The binder covered a patch on Gp182 made up of strands, neighboring helices and loops, where hydrophobic side chains lie among charged ones. It was a 125-residue nanobody, numbered here sequentially along the chain rather than by an antibody scheme. All structures and effects on binding described here were computed, and none was measured.

Target sequence: MSSEETTGMKEIALTVLGHTNFNYSYHGSLDSYVISDPDSGKIILAVARERVLDIEKDIRARRYHFEL

Starting nanobody, the initial lead: QVQLVESGGGVVQTGDSLMLSCTVSGHTFSTLNMGWFRQTPRKQREFVAAIDSNGALIIYGNSVKGRFTVSRDNAKNMVYLRMNSLKPEDTAVYFCAVDRLRGLLTTTAGLYGYWGQGTQVTVSS

The predicted pose of the binder on its target:
């Protein structure tokens, strides 16, 4: 992961999951950057490689939101 | 507001195939990420599969990978779960759910905002 993509994934983790203490990796089978549980290795969240920087931009501009 | 209706559950034999459908209304379906989860009485909801709004990103749970296929038809507002090589341990209530994380796909049930009522799948040995 590039330095910019690592920063973007941490911003996503903080916004969506409330903290950044996760494993961050690229998964070729998913063509995605993946946030996984450091203890179990299970995937928690995946972001398509091409979308990471766009989502980070939306978060920084306060344009990203979701409904639960 | 968003409503989800699962269908296609039933009683089948070990080794059979079954396809579940979920119809989604009350929102623009093409913007929604969709998940399938399953529940047995003694366990927490287990992640089964998820598919993003355009079908480009798909995640499977480890216990179903290679046997189950998730797909969607945005023209019909439907998401599907094709279940092949069914086993008794696949017996559960299956739920579809809406995840509205733009560009994000999650395996975490708590991040899904709207849920169907569920459809029972029973696999006899």
């Amino acid at each position: 992961m590039s330095s910019e993509e690592t920063t973007g994934m941490k911003e996503i983790a903080l916004t969506v999951l409330g903290h950044t203490n996760f494993n961050y990796s690229y998964h070729g089978s998913l063509d995605s950057y993946v946030i996984s549980d450091p203890d179990s290795g299970k995937i928690i969240l995946a972001v398509a490689r091409e979308r990471v920087l766009d989502i980070e931009k939306d978060i920084r501009a306060r344009r990203y939101h979701f409904e639960l | 507001q968003v409503q989800l209706v699962e269908s296609g559950g039933g009683v089948v034999q070990t080794g059979d195939s079954l396809m579940l459908s979920c119809t989604v209304s009350g929102h623009t379906f093409s913007t929604l990420n969709m998940g399938w989860f399953r529940q047995t009485p003694r366990k927490q909801r287990e992640f089964v599969a998820a598919i993003d709004s355009n079908g480009a990103l798909i995640i499977y749970g480890n216990s179903v990978k290679g046997r189950f296929t998730v797909s969607r038809d945005n023209a019909k507002n439907m998401v599907y779960l094709r279940m092949n090589s069914l086993k008794p341990e696949d017996t559960a209530v299956y739920f579809c759910a809406v995840d509205r994380l733009r560009g994000l796909l999650t395996t975490t049930a708590g991040l899904y905002g709207y849920w169907g009522q569920g459809t029972q799948v029973t696999v006899s040995s």

## Thr106 to Glu

Binder Thr106, in CDR3, hydrogen-bonded to the backbone of target Ile44. With Glu in its place, predicted binding was far weaker than for the starting design. The mutant could not be placed reliably on the target. Glutamate is longer and charged, and probably could not reproduce the close backbone contact of a threonine hydroxyl.

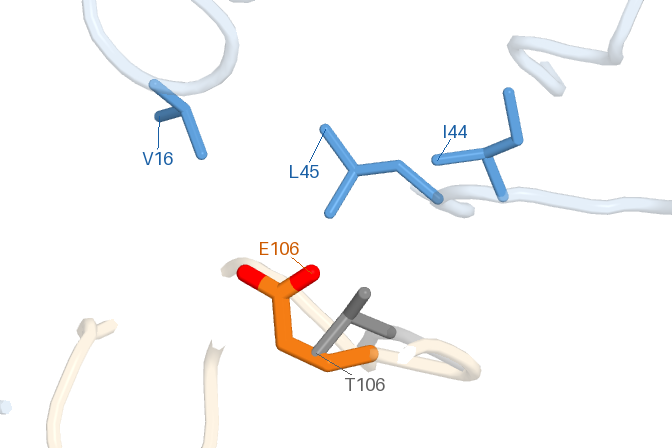
Thr106 to Glu, overlaid on the earlier pose near target Val16, Ile44 and Leu45, with the old side chain gray, the new one orange and target residues blue. Each close-up shows one of several predicted models, with close polar atoms joined by dashes; the text counts only contacts that most of the models share.

## Leu57 to Tyr

In CDR2, binder Leu57 lay in loose contact with target Leu30, Ser32, Ala46, Val47 and Ala48. The Tyr mutation was expected to reduce affinity. The new ring did pack against target Leu30 and Ala48, so the contacts alone did not explain the loss. This surface may suit a flexible aliphatic side chain better than a large, rigid one.

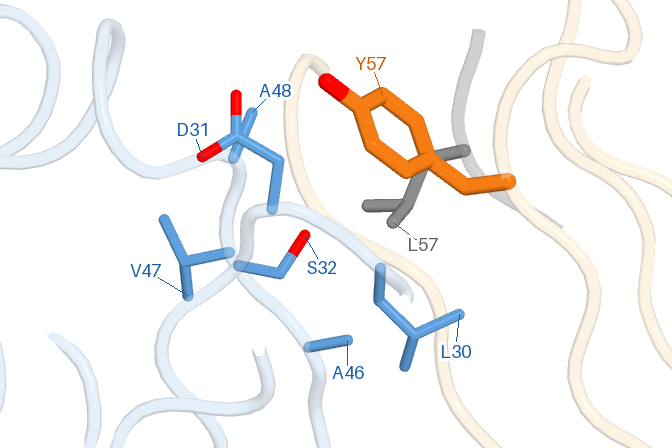
Leu57 to Tyr, with target Leu30, Asp31, Ser32 and Ala46 to Ala48.

## Leu101 to Gly

Binder Leu101, in CDR3, rested against target Val16 and Phe66. Replacing it with Gly left predicted binding essentially unchanged, and the starting design remained the current lead. Gly101 only grazed target Tyr64. Binder Leu104 lost its packing on target Ile12, while binder Leu57 gained packing on target Leu30. The Leu101 side chain thus appeared dispensable in this background.

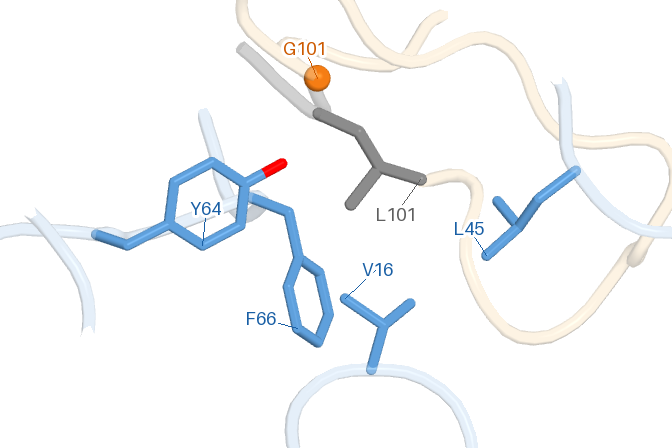
Leu101 to Gly, with target Val16, Leu45, Tyr64 and Phe66.

## Leu104 to Lys

Binder Leu104, also in CDR3, sat against a hydrophobic cluster formed by target Ile12, Leu45 and Val47. Lys at this position was expected to reduce affinity sharply. No dependable model of the complex emerged, most likely because a charged amine is costly to bury among nonpolar side chains.

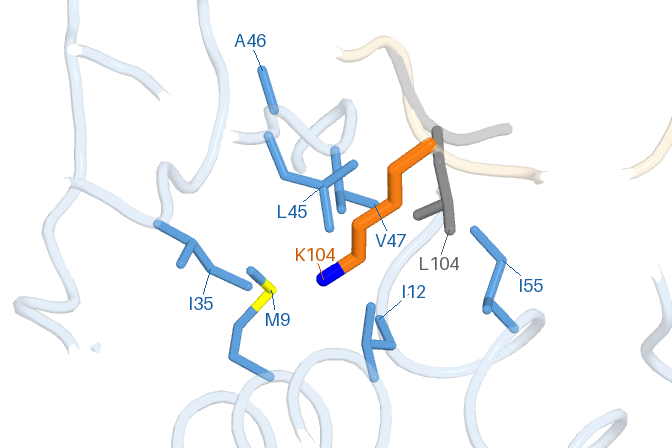
Leu104 to Lys, overlaid on the earlier pose near target Ile12, Leu45, Val47 and Ile55.

## Leu57 to Gly, Gly103 to Ala, Tyr114 to Phe

All three binder residues touched the target only lightly: Leu57 around Leu30 and Ala46, Gly103 near Ala46 to Ala48, Arg51 and Ile55, and Tyr114 at Glu67. With Gly57, Ala103 and Phe114 together, predicted binding was much weaker. The bound arrangement became uncertain. A methyl group at 103 might crowd the target, and Gly57 gives up a hydrophobic side chain, but the mutations could not be assessed separately.

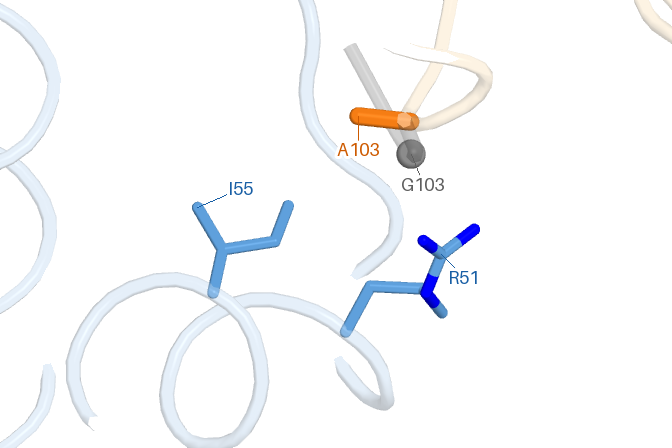
Gly103 to Ala, with target Arg51 and Ile55.

## Leu57 to Ala

This mutant shortened binder Leu57, the loose neighbor of target Leu30, Ser32 and Ala46 to Ala48, to Ala. Predicted binding was weaker than for the current lead. Ala57 merely brushed target Ser32, and binder Thr107 no longer packed on target Ile43. Taken with the Tyr mutant, this suggested that a medium-sized hydrophobic residue fits best here.

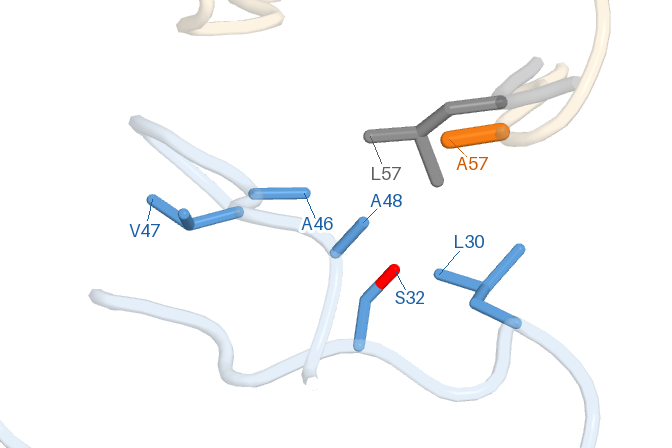
Leu57 to Ala, with target Leu30, Ser32 and Ala46 to Ala48.

## Leu105 to Tyr

Binder Leu105, in CDR3, paired with target Ala46 through a hydrogen bond between their backbones. Mutation to Tyr was expected to reduce affinity greatly. The mutant had no well-defined binding position. Tyrosine can make the same backbone bond, so its bulky ring may have kept the chains from lying close together.

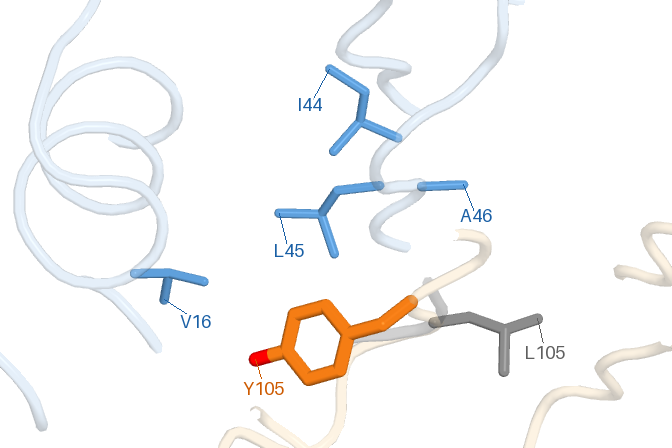
Leu105 to Tyr, with target Val16, Ile44, Leu45 and Ala46.

## Leu104 to Asn

Binder Leu104, which packed on target Ile12, Leu45 and Val47, was changed to Asn. Predicted binding was again far weaker. As with Lys, the complex could not be modelled with confidence. Asparagine is neutral and close to leucine in size, which pointed to polarity as the problem shared by both mutants.

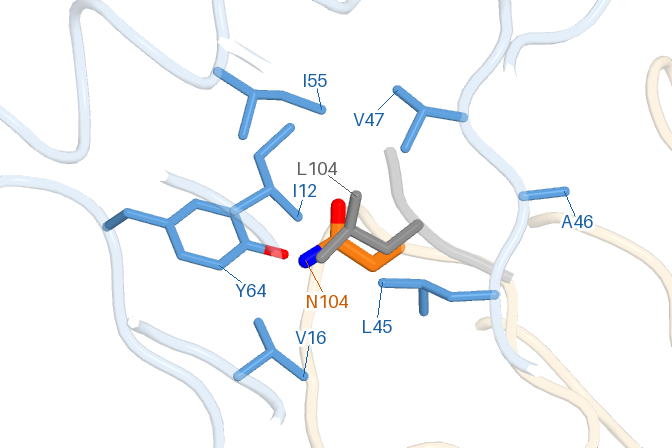
Leu104 to Asn, overlaid on the earlier pose near target Ile12, Val16, Leu45, Val47 and Ile55.

## Leu105 to His

Here His replaced binder Leu105, the backbone partner of target Ala46. The mutation was expected to reduce affinity, though less severely than Tyr. His105 kept the backbone bond and also packed on Ala46. Binder Leu57 gained packing on target Leu30, but binder Leu104 lost its packing on target Leu45. A ring at 105 may unsettle the adjacent hydrophobic contact, with the larger ring doing more harm.

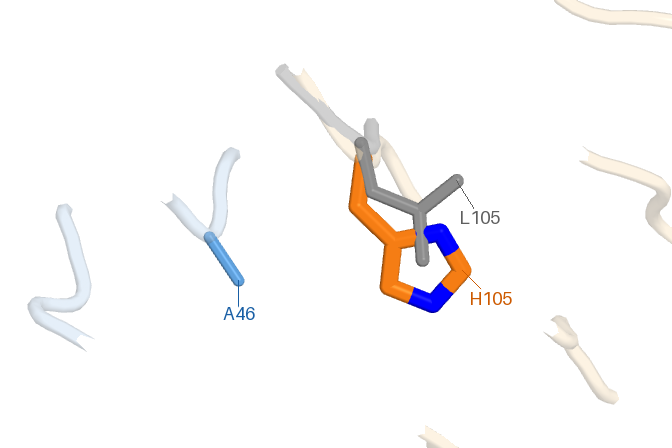
Leu105 to His, with target Ala46.

## Arg100 to Phe

Binder Arg100, in CDR3, lay against target Glu67 and formed a salt bridge with it. Phe was expected to enhance affinity, and this mutant became the current lead. The ring still packed on Glu67, and binder Leu57 settled against target Leu30. The salt bridge was apparently unnecessary, perhaps because pairing charges repays little of the cost of removing their water.

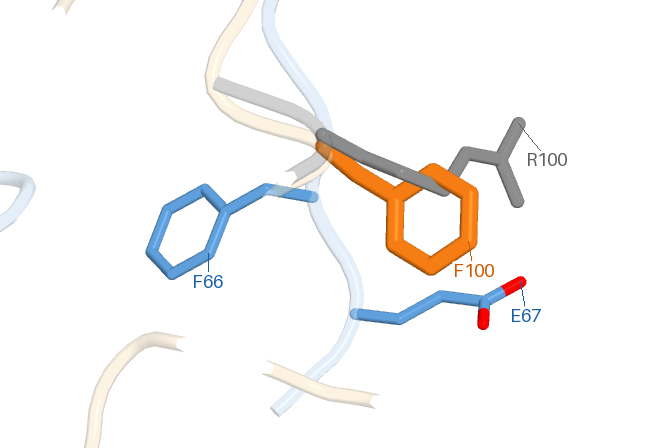
Arg100 to Phe, with target Phe66 and Glu67.

## Thr107 to Ile

In the current lead, binder Thr107 of CDR3 hydrogen-bonded to the backbone of target Ile43 and Ile44, packed on Ile43, and paired its own backbone with Ile44. With Ile here, predicted binding was weaker.

Ile107 kept the backbone pairing and packed on Ile44, but the binder shifted. Binder Leu101 moved from target Val16 and Phe66 to target Asp58 and Ile59, binder Leu57 left target Ala46, and binder Asp99 formed a salt bridge with target Arg62. The threonine hydroxyl had probably helped hold the loop in position.

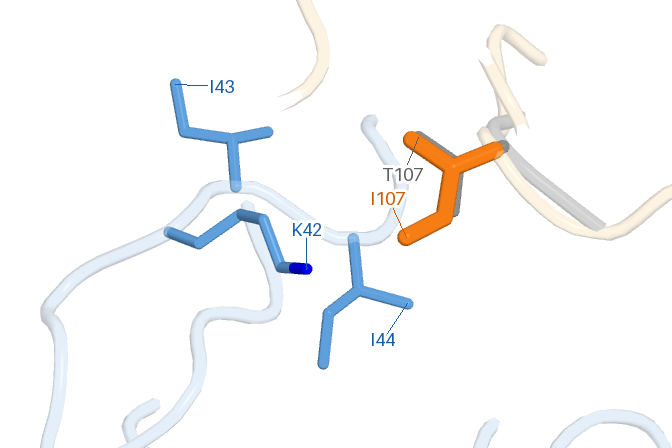
Thr107 to Ile, with the old binder overlaid on the new pose near target Lys42, Ile43 and Ile44.

## Asp99 to Ser

Binder Asp99, in CDR3, had no stable contact with the target in the current lead. Its mutation to Ser made predicted binding much stronger, and the mutant became the current lead, carrying Ser99 and Phe100. Ser99 made no stable contact either, but binder Arg102 regained the salt bridge with target Asp58 seen in the starting design. The effect was presumably indirect: removing the negative charge may have freed Arg102 or changed the loop's preferred shape.

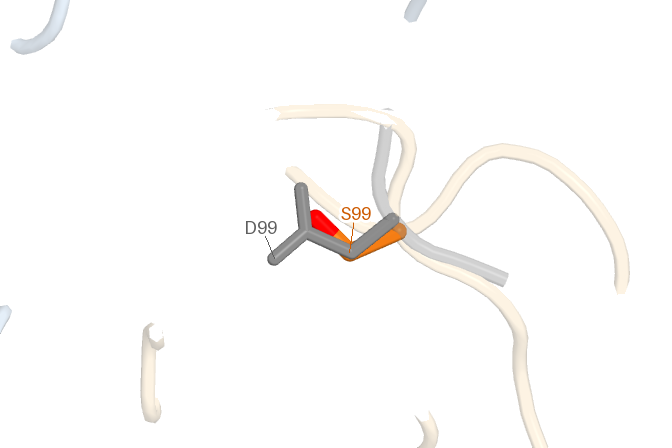
Asp99 to Ser, with no target residue close enough to be drawn.

## Leu101 to Tyr, Leu104 to Phe, Gly110 to Tyr

This mutant introduced three aromatic residues into CDR3. Binder Leu101 had packed on target Val16 and Phe66, binder Leu104 on target Ile12, Leu45, Val47 and Ile55, and binder Gly110 had skimmed target Leu68. The combination was expected to reduce affinity.

Tyr101 retained only Val16, Phe104 exchanged Ile55 for Val16, and Tyr110 lightly touched target Val16 and Leu17. Binder Tyr114 gained packing on Leu68, but binder Arg102 lost its hold on target Asp58 and Tyr64. The added bulk may have displaced the loop, although no single ring could be blamed.

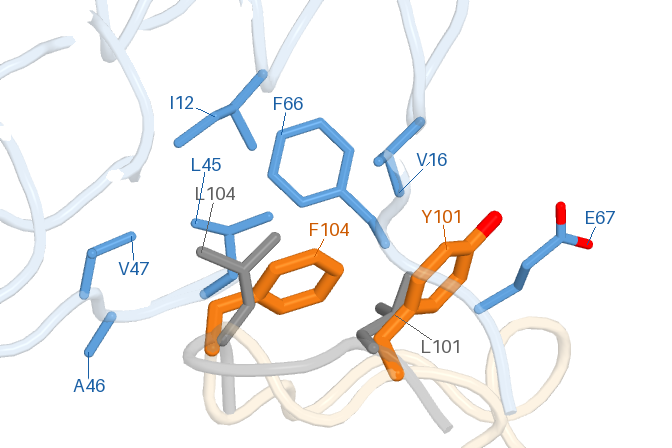
Leu104 to Phe and Leu101 to Tyr, with target Ile12, Val16, Leu45, Val47 and Phe66.

## Ala56 to Gly, Phe100 to Arg, Arg102 to Pro

Binder Ala56, in CDR2, made no lasting target contact, while binder Phe100 packed on target Glu67. Binder Arg102 formed a salt bridge with target Asp58 and met target Tyr64 through packing and a backbone hydrogen bond. With Gly56, Arg100 and Pro102, predicted binding was stronger, and all three joined Ser99 in the current lead.

Gly56 remained out of contact. The restored Arg100 packed on target Phe66 and paired backbones with Glu67. Pro102 gave up the salt bridge but kept the Tyr64 hydrogen bond and packed on target Tyr64, His65 and Glu67. Binder Leu57, Ile59 and Tyr114 gained packing on target Val47, Ala46 and Leu68, respectively, while binder Leu57 left target Leu30 and binder Leu111 left target Val16. Proline may have stiffened CDR3 in a shape matching the target loop, but its contribution was not isolated.

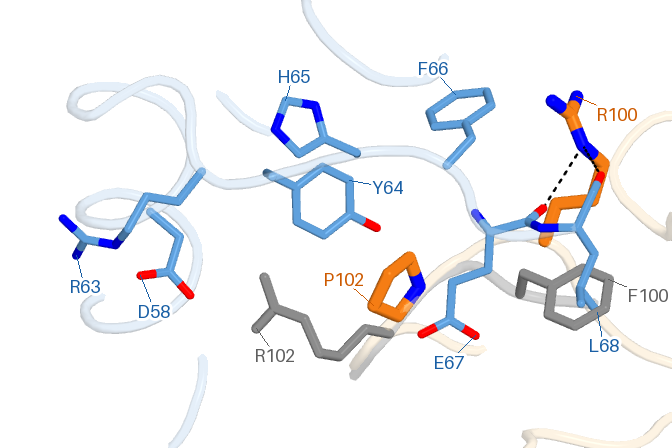
Arg102 to Pro and Phe100 to Arg, with target Asp58 and Arg63 to Leu68.

## Val98 to Ile, Leu101 to Val, Leu105 to Pro

In the current lead, binder Val98 packed on target Leu68, binder Leu101 packed on target Val16 and Phe66, and binder Leu105 paired backbones with target Ala46. Changing them to Ile, Val and Pro was expected to reduce affinity markedly. No credible bound structure was obtained. Proline lacks a backbone amide hydrogen and could have disrupted the Ala46 pairing, though the other mutations may also have contributed.

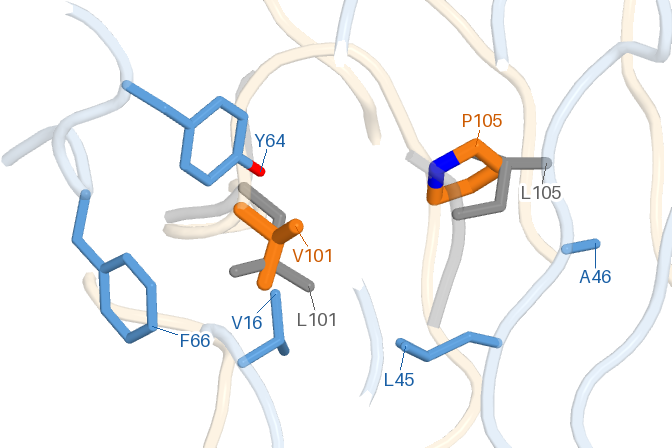
Leu101 to Val and Leu105 to Pro, overlaid on the earlier pose near target Val16, Leu45, Ala46, Tyr64 and Phe66.

## Arg100 to Thr

Binder Arg100, now packed on target Phe66 and backbone-paired with target Glu67, was mutated to Thr. Predicted binding was about the same, and the current lead was kept. Thr100 packed on Glu67 and hydrogen-bonded to its backbone. Binder Pro102 lost packing on target His65 and Glu67, and binder Ile59 moved from target Ala46 to Ile43, while binder Leu104 and Leu111 gained packing on target Tyr64 and Val16, respectively. As with Phe, a positive charge at 100 seemed unnecessary.

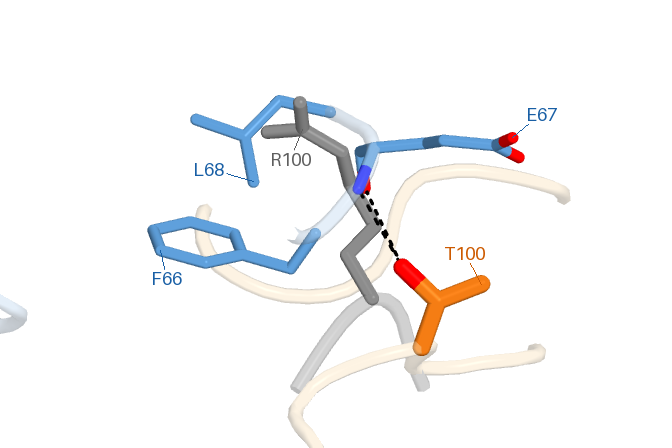
Arg100 to Thr, with target Phe66, Glu67 and Leu68.

## Final design and preferences of the target

The best design overall carried Ala56 to Gly, Asp99 to Ser and Arg102 to Pro, with position 100 returned to Arg. Its interface was modelled with confidence, and its predicted binding was far stronger than that of the starting nanobody.

Final sequence: QVQLVESGGGVVQTGDSLMLSCTVSGHTFSTLNMGWFRQTPRKQREFVAAIDSNGGLIIYGNSVKGRFTVSRDNAKNMVYLRMNSLKPEDTAVYFCAVSRLPGLLTTTAGLYGYWGQGTQVTVSS

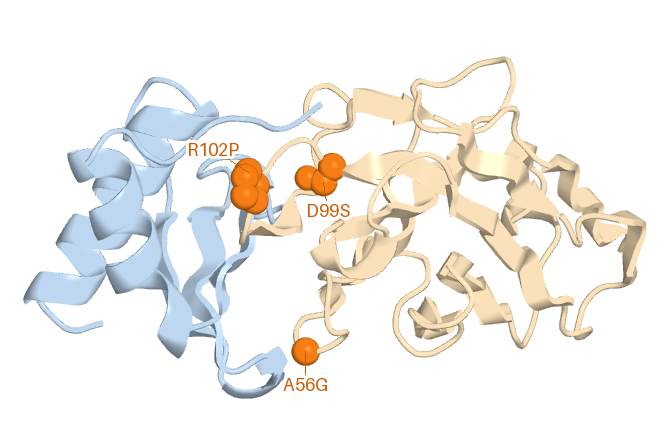
The final complex, with the target pale blue, the binder pale orange and side chains that differ from the start shown as orange spheres.

The predictions favored an interface built on binder residues 104 to 107. Leu104 supplied a hydrophobic side chain for target Ile12, Val47 and Ile55. Leu105 paired its backbone with target Ala46, and Thr106 and Thr107 offered small hydroxyl-bearing side chains to the backbone of target Ile43 and Ile44. In CDR2, a medium-sized aliphatic residue was preferred at 57, beside target Ala46 and Val47.

Along the target loop from Tyr64 to Leu68, the favored design relied on packing and backbone hydrogen bonds rather than salt bridges, using binder Val98, Arg100, Leu101, Pro102 and Tyr114. Positions 100 and 101 tolerated very different side chains, and Pro102 was supported only in combination with Gly56 and Arg100. Neutral Ser was strongly preferred over Asp at 99, despite making no stable contact.

The predictions argued against polar or charged residues at binder position 104, rings at 105, Glu at 106, loss of the hydroxyl at 107, and a much larger or smaller side chain at 57.